Picture an arginine in a loop, next to a group of helices. Its long side chain ends in a flat, positively charged group that can pair with an acid, donate hydrogen bonds or lie against a ring. It belongs to our target, VapC43, a putative bacterial ribonuclease.

Here is the target: MSFGIDVNILLYASDRSSPWHEKASAFLQRCAAGSEVFCIAWVTAQSYLRMATHGSIFAQPLSADEAAGNVEALLALPHCRALWEDEGFWEVYR

And here is our starting binder, a nanobody: QVQLQESGGGLVQPGGSLRLSCAASGSITRYRYLGWYRQPPGKQREWVATINKDGSTSYADSVKGRFAISRDNAKNTVYLQMNDLKPEDTAVYYCNADKFLESSWGQGTQVTVSS

A model of the two together, with the target as the first chain:
């Protein structure tokens, strides 16, 4: 059974000062280390890139390169699936 | 996976100072976050300090002005300078290296602040 990752989990895992950081980071590490398929919706990735780099959300915002690198690390996992409205969109983006 | 080993803990009187060291088995420059956490007796582990990849630092309010995190990339070592120690700083201190999907933790070093 596959499942989707909420954007807040990605944000908490990127913010060590968050009271939820350790739980979110541990959850993502279990997803990465496990074999269960999980999904990242395109809108989730877009929201993460926008919010993780925004100073009003983070005391120490990530650079665009750092935030993109985090998304790329997820998508590099063999059991992570990117979800789009259609597959043609993904091919154009790549 | 980098392996982390803390040292420098011990017994110290209130108002005293300690410097914790965290030796890494490999390069620390690839980690987004290097940091220290602590677990007081009977309590959950709590964040203490972080040094980012770009060198910027951040601290929990309870330790600001008293603790300073630093690193030596050539020695693959992270430091926590702890000054003006108080009994509430008593805890096991853990070093952490984190690059989003991977997190490495040391085994911890005991710091006890007591007269």

We number residues sequentially along each chain, without an antibody numbering scheme. Every structure and binding effect you will meet is computed, and none is measured.

## Variant 1: S58A

We begin with S58A in the binder's CDR2, and this variant is predicted to bind far more strongly than the start. The starting design has no reliable placement on the target. Now there is one, with Ala58 resting against the target's Gln60. Perhaps a small nonpolar side chain settles there more easily than a hydroxyl. We carry Ala58 forward.

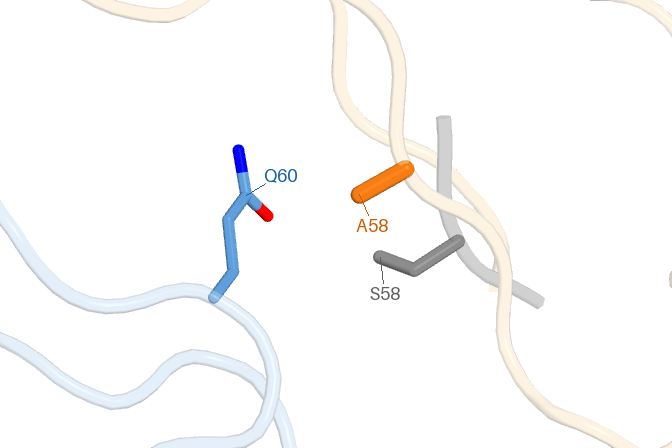
S58A beside the target's Gln60, with the old side chain gray, the new one orange and target residues blue. The close-ups each come from a single predicted structure, whose polar contacts are dashed; the description keeps to bonds found in a majority of the models.

## Variant 2: S103N

With S103N, in CDR3, the modelled complex holds far less tightly than the best design so far. The binder's Ser103 donates or accepts a hydrogen bond at the target's Gln29. Asparagine can hydrogen bond too, but its longer amide may not suit the spacing, and no convincing pose emerges.

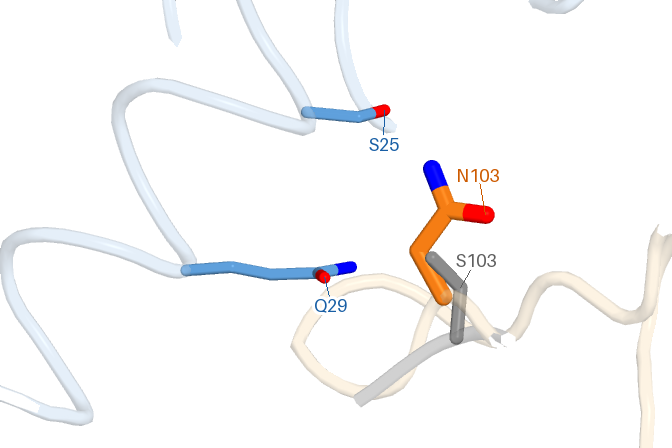
S103N with the target's Ser25 and Gln29.

## Variant 3: T50S

Following T50S, in CDR2, the complex is predicted to be about equally stable. Threonine and serine both lie against the target's Arg16, so the methyl group seems dispensable there. Elsewhere, the binder's Leu101 loses touch with the target's Ala32. We keep Thr50.

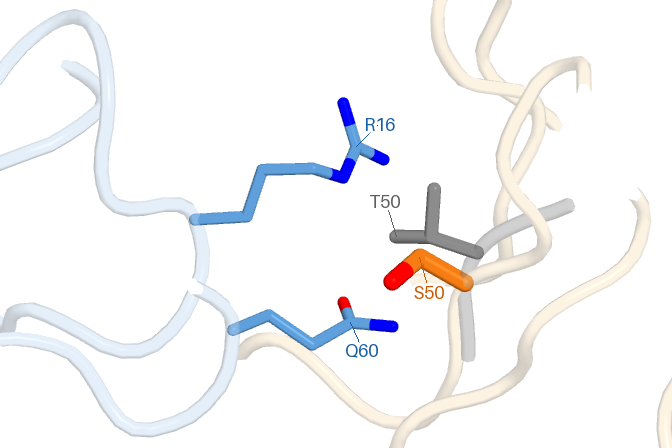
T50S with the target's Arg16 and Gln60.

## Variant 4: T50Y

The T50Y variant seems, by prediction, to bind far more weakly than the best design so far. Where threonine fits against the target's Arg16, tyrosine leaves the binder without a dependable pose. Since serine is tolerated, the ring is probably too large.

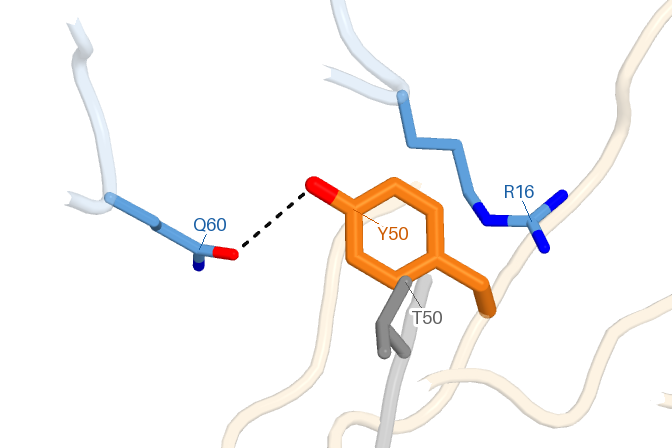
T50Y with the target's Arg16 and Gln60.

## Variant 5: F100M

Swap F100M into CDR3, and the computed complex is far less tight. The binder's Phe100 nestles against the target's Leu28, Asn70 and Leu74, all on helices. Methionine is also hydrophobic, yet yields no trustworthy pose. This patch may need the broad, rigid face of a ring.

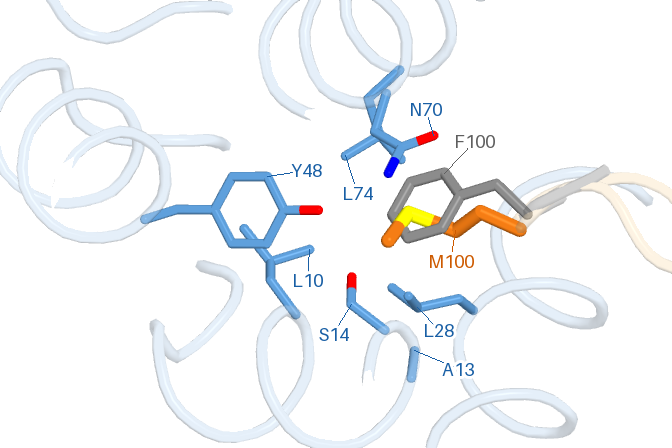
F100M among target residues including Leu28, Asn70 and Leu74.

## Variant 6: D98H

After D98H, also in CDR3, predicted stability falls sharply. The binder's Asp98 forms a salt bridge with the target's Arg16. Histidine removes the negative charge and adds bulk, either of which could explain why the binder's placement becomes uncertain.

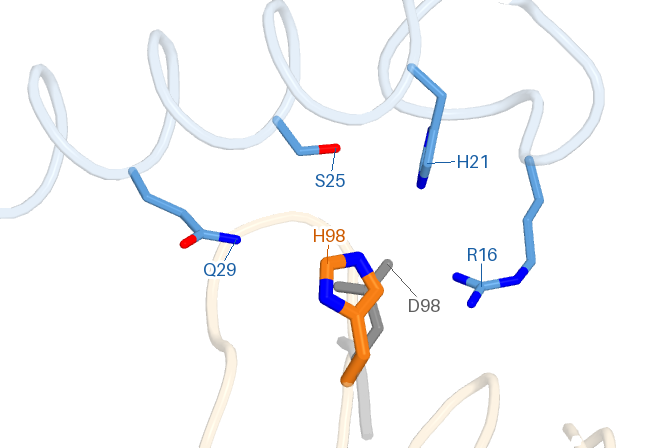
D98H with the target's Arg16, His21, Ser25 and Gln29.

## Variant 7: S103T

The S103T variant is expected to bind far more weakly than the best design so far. Threonine retains the hydroxyl that the binder's Ser103 offers to the target's Gln29, yet no clear pose remains. The contacts do not explain so large an effect.

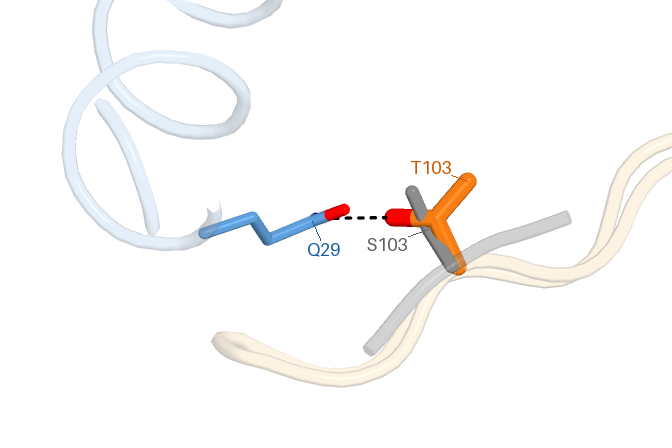
S103T beside the target's Gln29.

## Variant 8: T29S, A58S and S103T

With T29S, A58S and S103T together, the modelled complex is less tight than the best design so far. Binder position 29, in CDR1, makes no lasting contact either way. The binder's Ser58 touches and hydrogen bonds to the target's Gln60, and its Thr103 keeps the bond to Gln29.

Elsewhere, the binder's Ser56 gains a bond to the target's Gln60, and Phe100 and Leu101 reach the target's Ala13 and Leu28, respectively. The framework's Tyr37 loses its bond to the target's His21. Added contacts evidently guarantee nothing, and we cannot blame one swap.

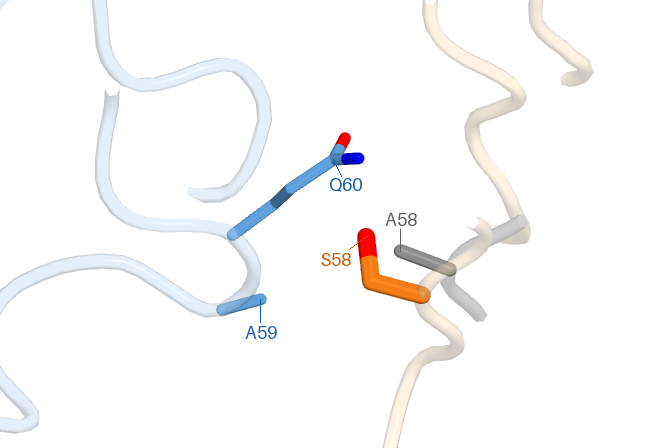
A58S with the target's Ala59 and Gln60.

## Variant 9: L101H

Following L101H, in CDR3, the complex is predicted to be far less stable. The binder's Leu101 covers the target's Ala32, Ala73 and Leu74. A polar ring is presumably a poor match for that greasy surface, and no credible pose survives.

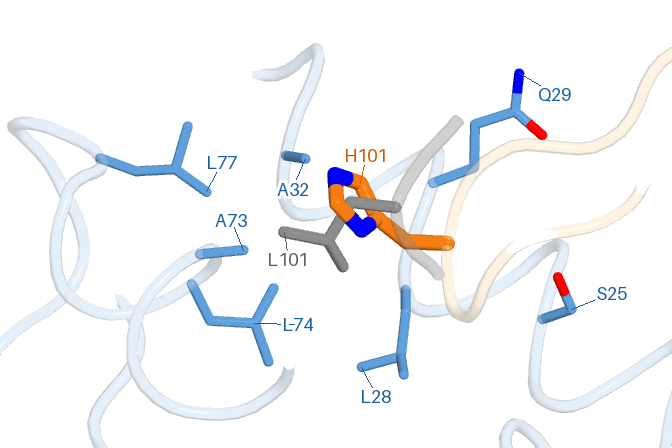
L101H among target residues including Ala32, Ala73 and Leu74.

## Variant 10: L101N

The L101N variant appears in the model to bind far more weakly, with no settled pose. Asparagine is close to leucine in size, which suggests that polarity is the trouble against the target's two alanines and Leu74. Burying an amide is costly without hydrogen bonding partners.

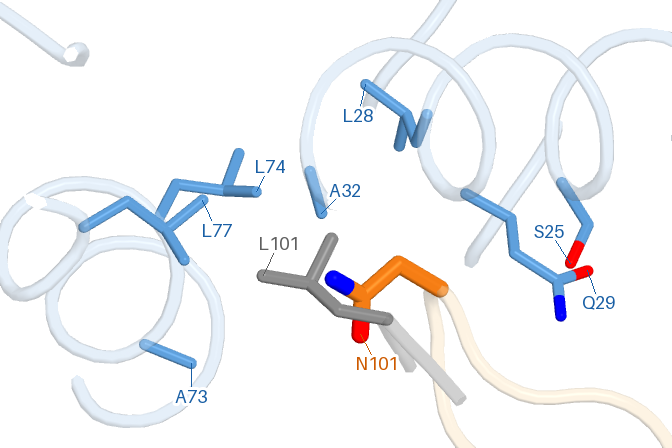
L101N among target residues including Leu28, Ala32, Ala73 and Leu74.

## Variant 11: Y33T

With Y33T, in CDR1, the computed complex is less tight than the best design so far. The binder's Tyr33 leans on the target's Arg16 and hydrogen bonds to its Glu66. Threonine is probably too short to do both jobs, and the pose becomes unreliable.

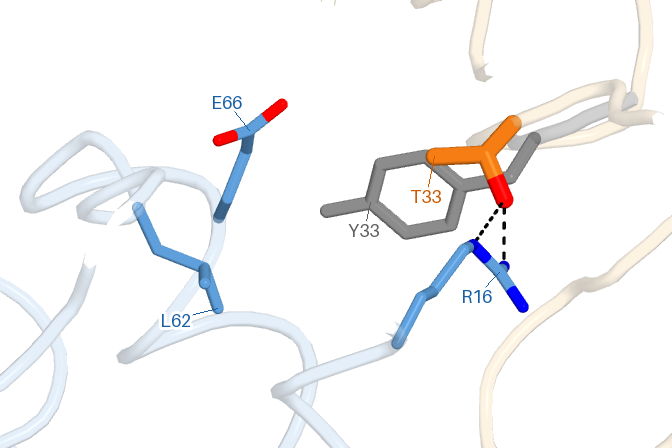
Y33T with the target's Arg16, Leu62 and Glu66.

## Variant 12: Y33F

After Y33F, the complex is expected to be far less stable, again without a firm pose. Phenylalanine keeps the ring but lacks the hydroxyl that reaches the target's Glu66. We can infer that, in this design, a ring here needs its polar tip.

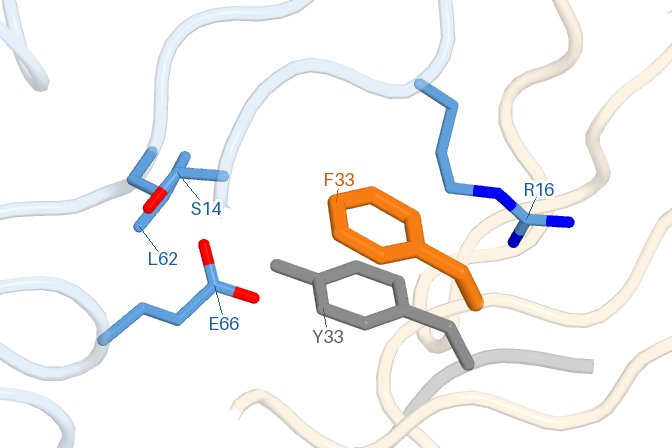
Y33F with the target's Ser14, Arg16, Leu62 and Glu66.

## Variant 13: A58N

The A58N variant is predicted to bind far more weakly than the best design so far. The binder's Ala58 sits against the target's Gln60, whereas asparagine gives no assured placement. Taken with the serine variants, this suggests a preference for something small and nonpolar.

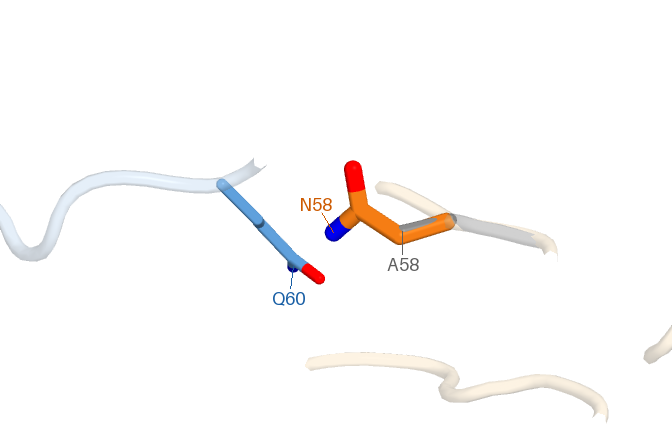
A58N beside the target's Gln60, with the variant laid onto the earlier design's pose.

## Variant 14: D98S

With D98S, the modelled complex is far looser and has no dependable pose. Serine is small, so crowding is an unlikely cause. Like histidine, it cannot replace the salt bridge to the target's Arg16, which this design appears to rely on.

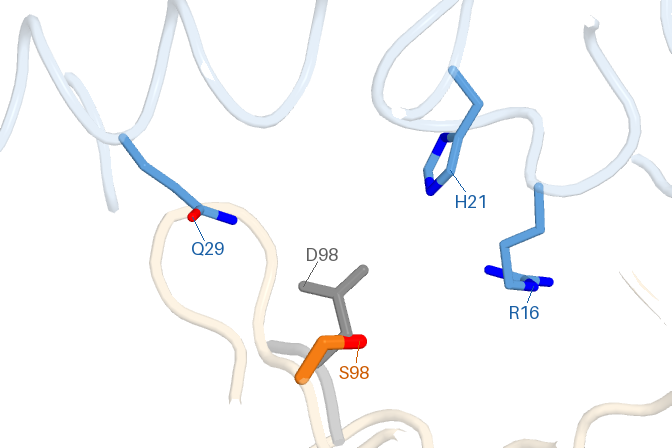
D98S with the target's Arg16, His21 and Gln29.

## Variant 15: R32Q, Y33S and D54R

Following R32Q and Y33S in CDR1 and D54R in CDR2, the complex is predicted to be more stable. The binder's Gln32 does what arginine did, touching the target's Glu66 and hydrogen bonding to Asn70. Its Ser33 gives up tyrosine's bond to the target's Glu66, but hydrogen bonds to Arg16 through both backbone and side chain. And where the binder's Asp54 had no lasting contact, Arg54 makes a salt bridge with that same glutamate.

The neighbours adjust. The binder's Tyr37 trades the target's His21 for a bond to Arg16 and contact with Glu22, and its Thr50 reaches the target's Gln60. The binder's Asp98 loses its salt bridge, and Leu101 slips off the target's Ala32. Perhaps one binder residue taking over the glutamate frees another to serve the arginine, but no swap can claim the credit alone. All three go forward.

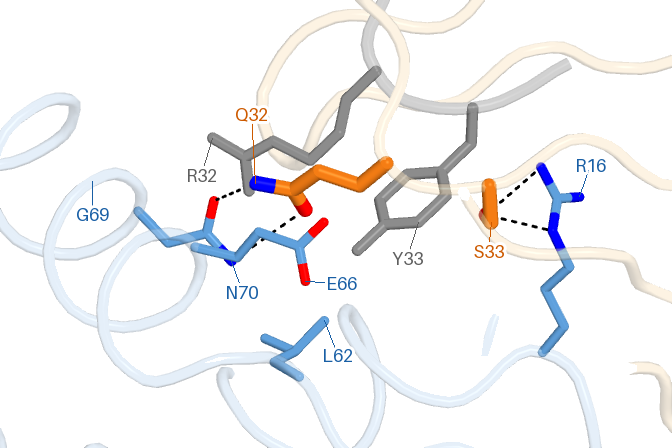
R32Q and Y33S among target residues including Arg16, Glu66 and Asn70.

## Variant 16: D98Q

The D98Q variant seems, computationally, to bind far more weakly than the best design so far. The binder's Asp98 now only grazes the target's Ala13, Arg16 and His21. Glutamine adds hydrogen bonds to the target's His21 and Ser25, and the binder's Phe100 reaches its Leu10. However, the binder's Tyr37 and Trp105 lose contact with the target's Glu22, and its Asn96 stops resting on Arg16. Every replacement here removes a negative charge, so that charge may matter even without a salt bridge.

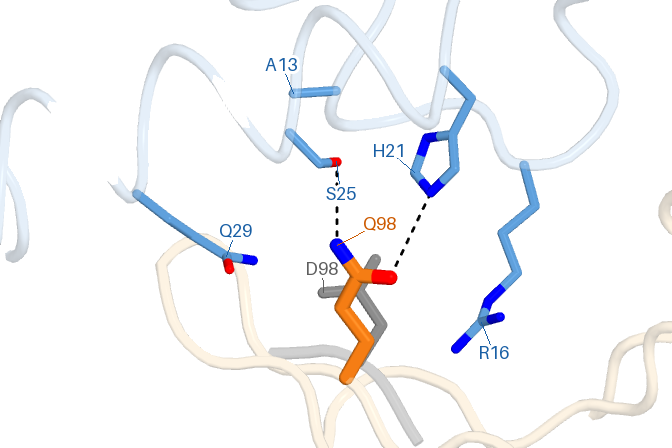
D98Q among target residues including Arg16, His21 and Ser25.

## Variant 17: S103T

With S103T in this newer background, the modelled complex is about as tight as the best design so far. The bond to the target's Gln29 persists, although the binder's Asn96 and Trp105 lose their packing against the target's Arg16 and Glu22, respectively. The reworked interface may be more forgiving of the added methyl. We keep Ser103.

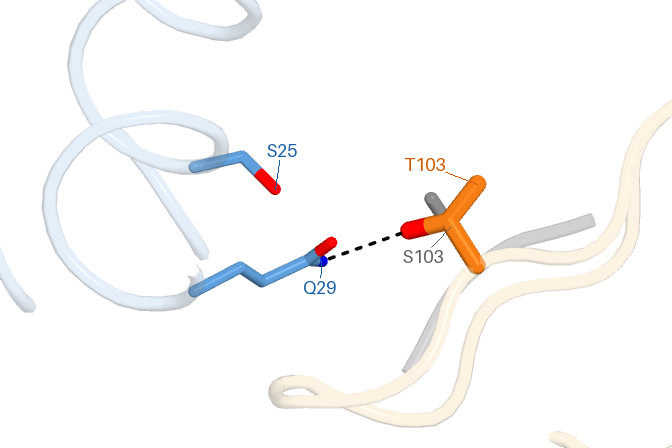
S103T with the target's Ser25 and Gln29.

## Variant 18: T50S

Following T50S, the complex is now predicted to be more stable. The binder's Thr50 lies against the target's Arg16 and Gln60, while Ser50 hydrogen bonds to Gln60 through backbone and side chain. Dropping the methyl may allow a closer approach that the earlier design could not use. We carry Ser50 forward.

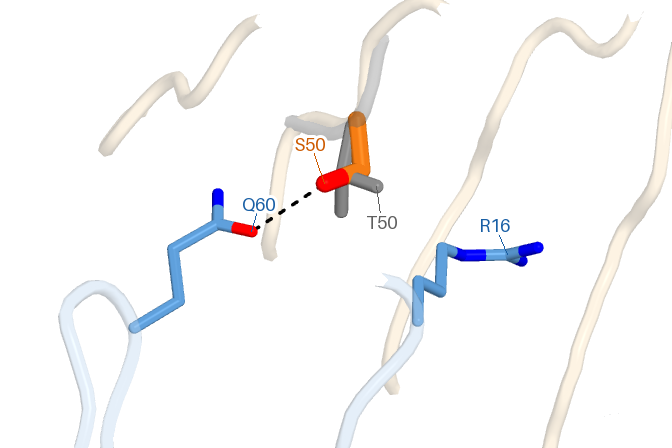
T50S with the target's Arg16 and Gln60.

## Variant 19: S33Y, R54I and E102Q

The variant combining S33Y, R54I and E102Q is expected to bind less strongly than the best design so far. The binder's Tyr33 lies against the target's Arg16, Gln60 and Leu62 and bonds to the Gln60 backbone, but serine's bonds to Arg16 vanish. Its Ile54 loses arginine's salt bridge to the target's Glu66 and bond to the Pro61 backbone. In CDR3, Gln102 loses glutamate's faint contact with the target's Gln29.

There is some compensation: the binder's Lys53 and Asp98 form salt bridges with the target's Glu66 and Arg16, respectively, and its Gln32 touches the target's Leu62. But the binder's Tyr37 and Asn96 also stop hydrogen bonding to that arginine. This thinned network may explain the decline, though we cannot separate the swaps.

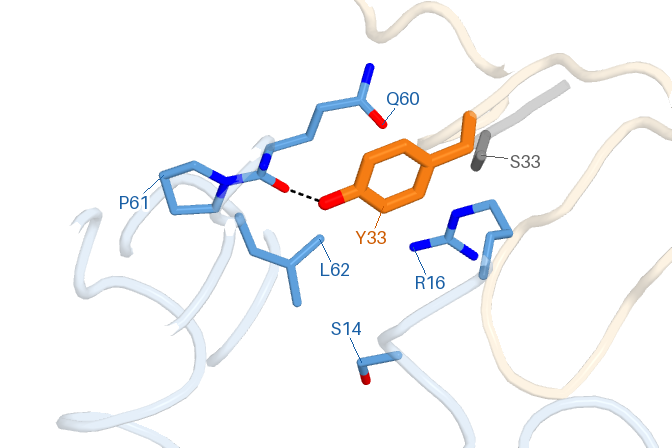
S33Y among target residues including Arg16, Gln60 and Leu62.

## What the target asks for

The best design overall is variant 18, carrying R32Q, Y33S, T50S, D54R and S58A. It has a confidently modelled interface and is predicted to bind far better than the start.

Its sequence is: QVQLQESGGGLVQPGGSLRLSCAASGSITRYQSLGWYRQPPGKQREWVASINKRGSTAYADSVKGRFAISRDNAKNTVYLQMNDLKPEDTAVYYCNADKFLESSWGQGTQVTVSS

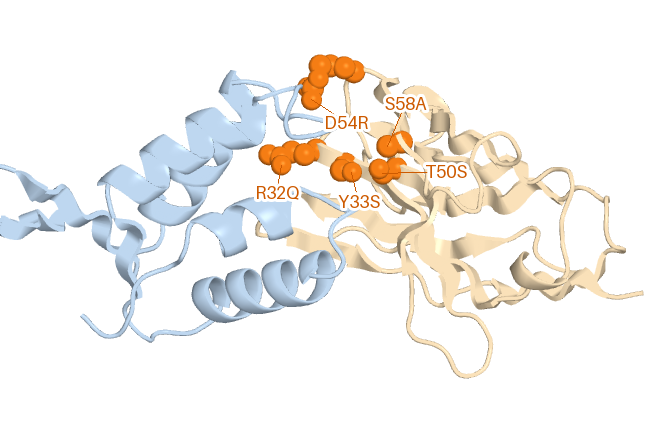
The whole final complex, with the target pale blue, the binder pale orange and side chains that differ from the start as orange spheres.

The predictions favor surrounding the target's Arg16 with hydrogen bonding partners, here the binder's Ser33, Tyr37 and Asn96, with Trp47 alongside and an aspartate kept at 98. Against the target's Gln60, they favor small binder residues: serine at 50, alanine at 58 and a backbone bond from Ser56. The target's acids meet binder arginines, Glu66 pairing with Arg54 and Glu22 with Arg45, while the binder's Gln32 bonds to the target's Asn70. The hydrophobic patch around the target's Leu28, Ala32, Ala73 and Leu74 is best served by the binder's Phe100 and Leu101.

In the binder, the predictions argue against polar residues at 101, methionine at 100, tyrosine at 50, asparagine at 58 or 103, and losing the acid at 98. They also favor retesting small swaps as the interface changes, because the same swap can fare differently among new neighbours.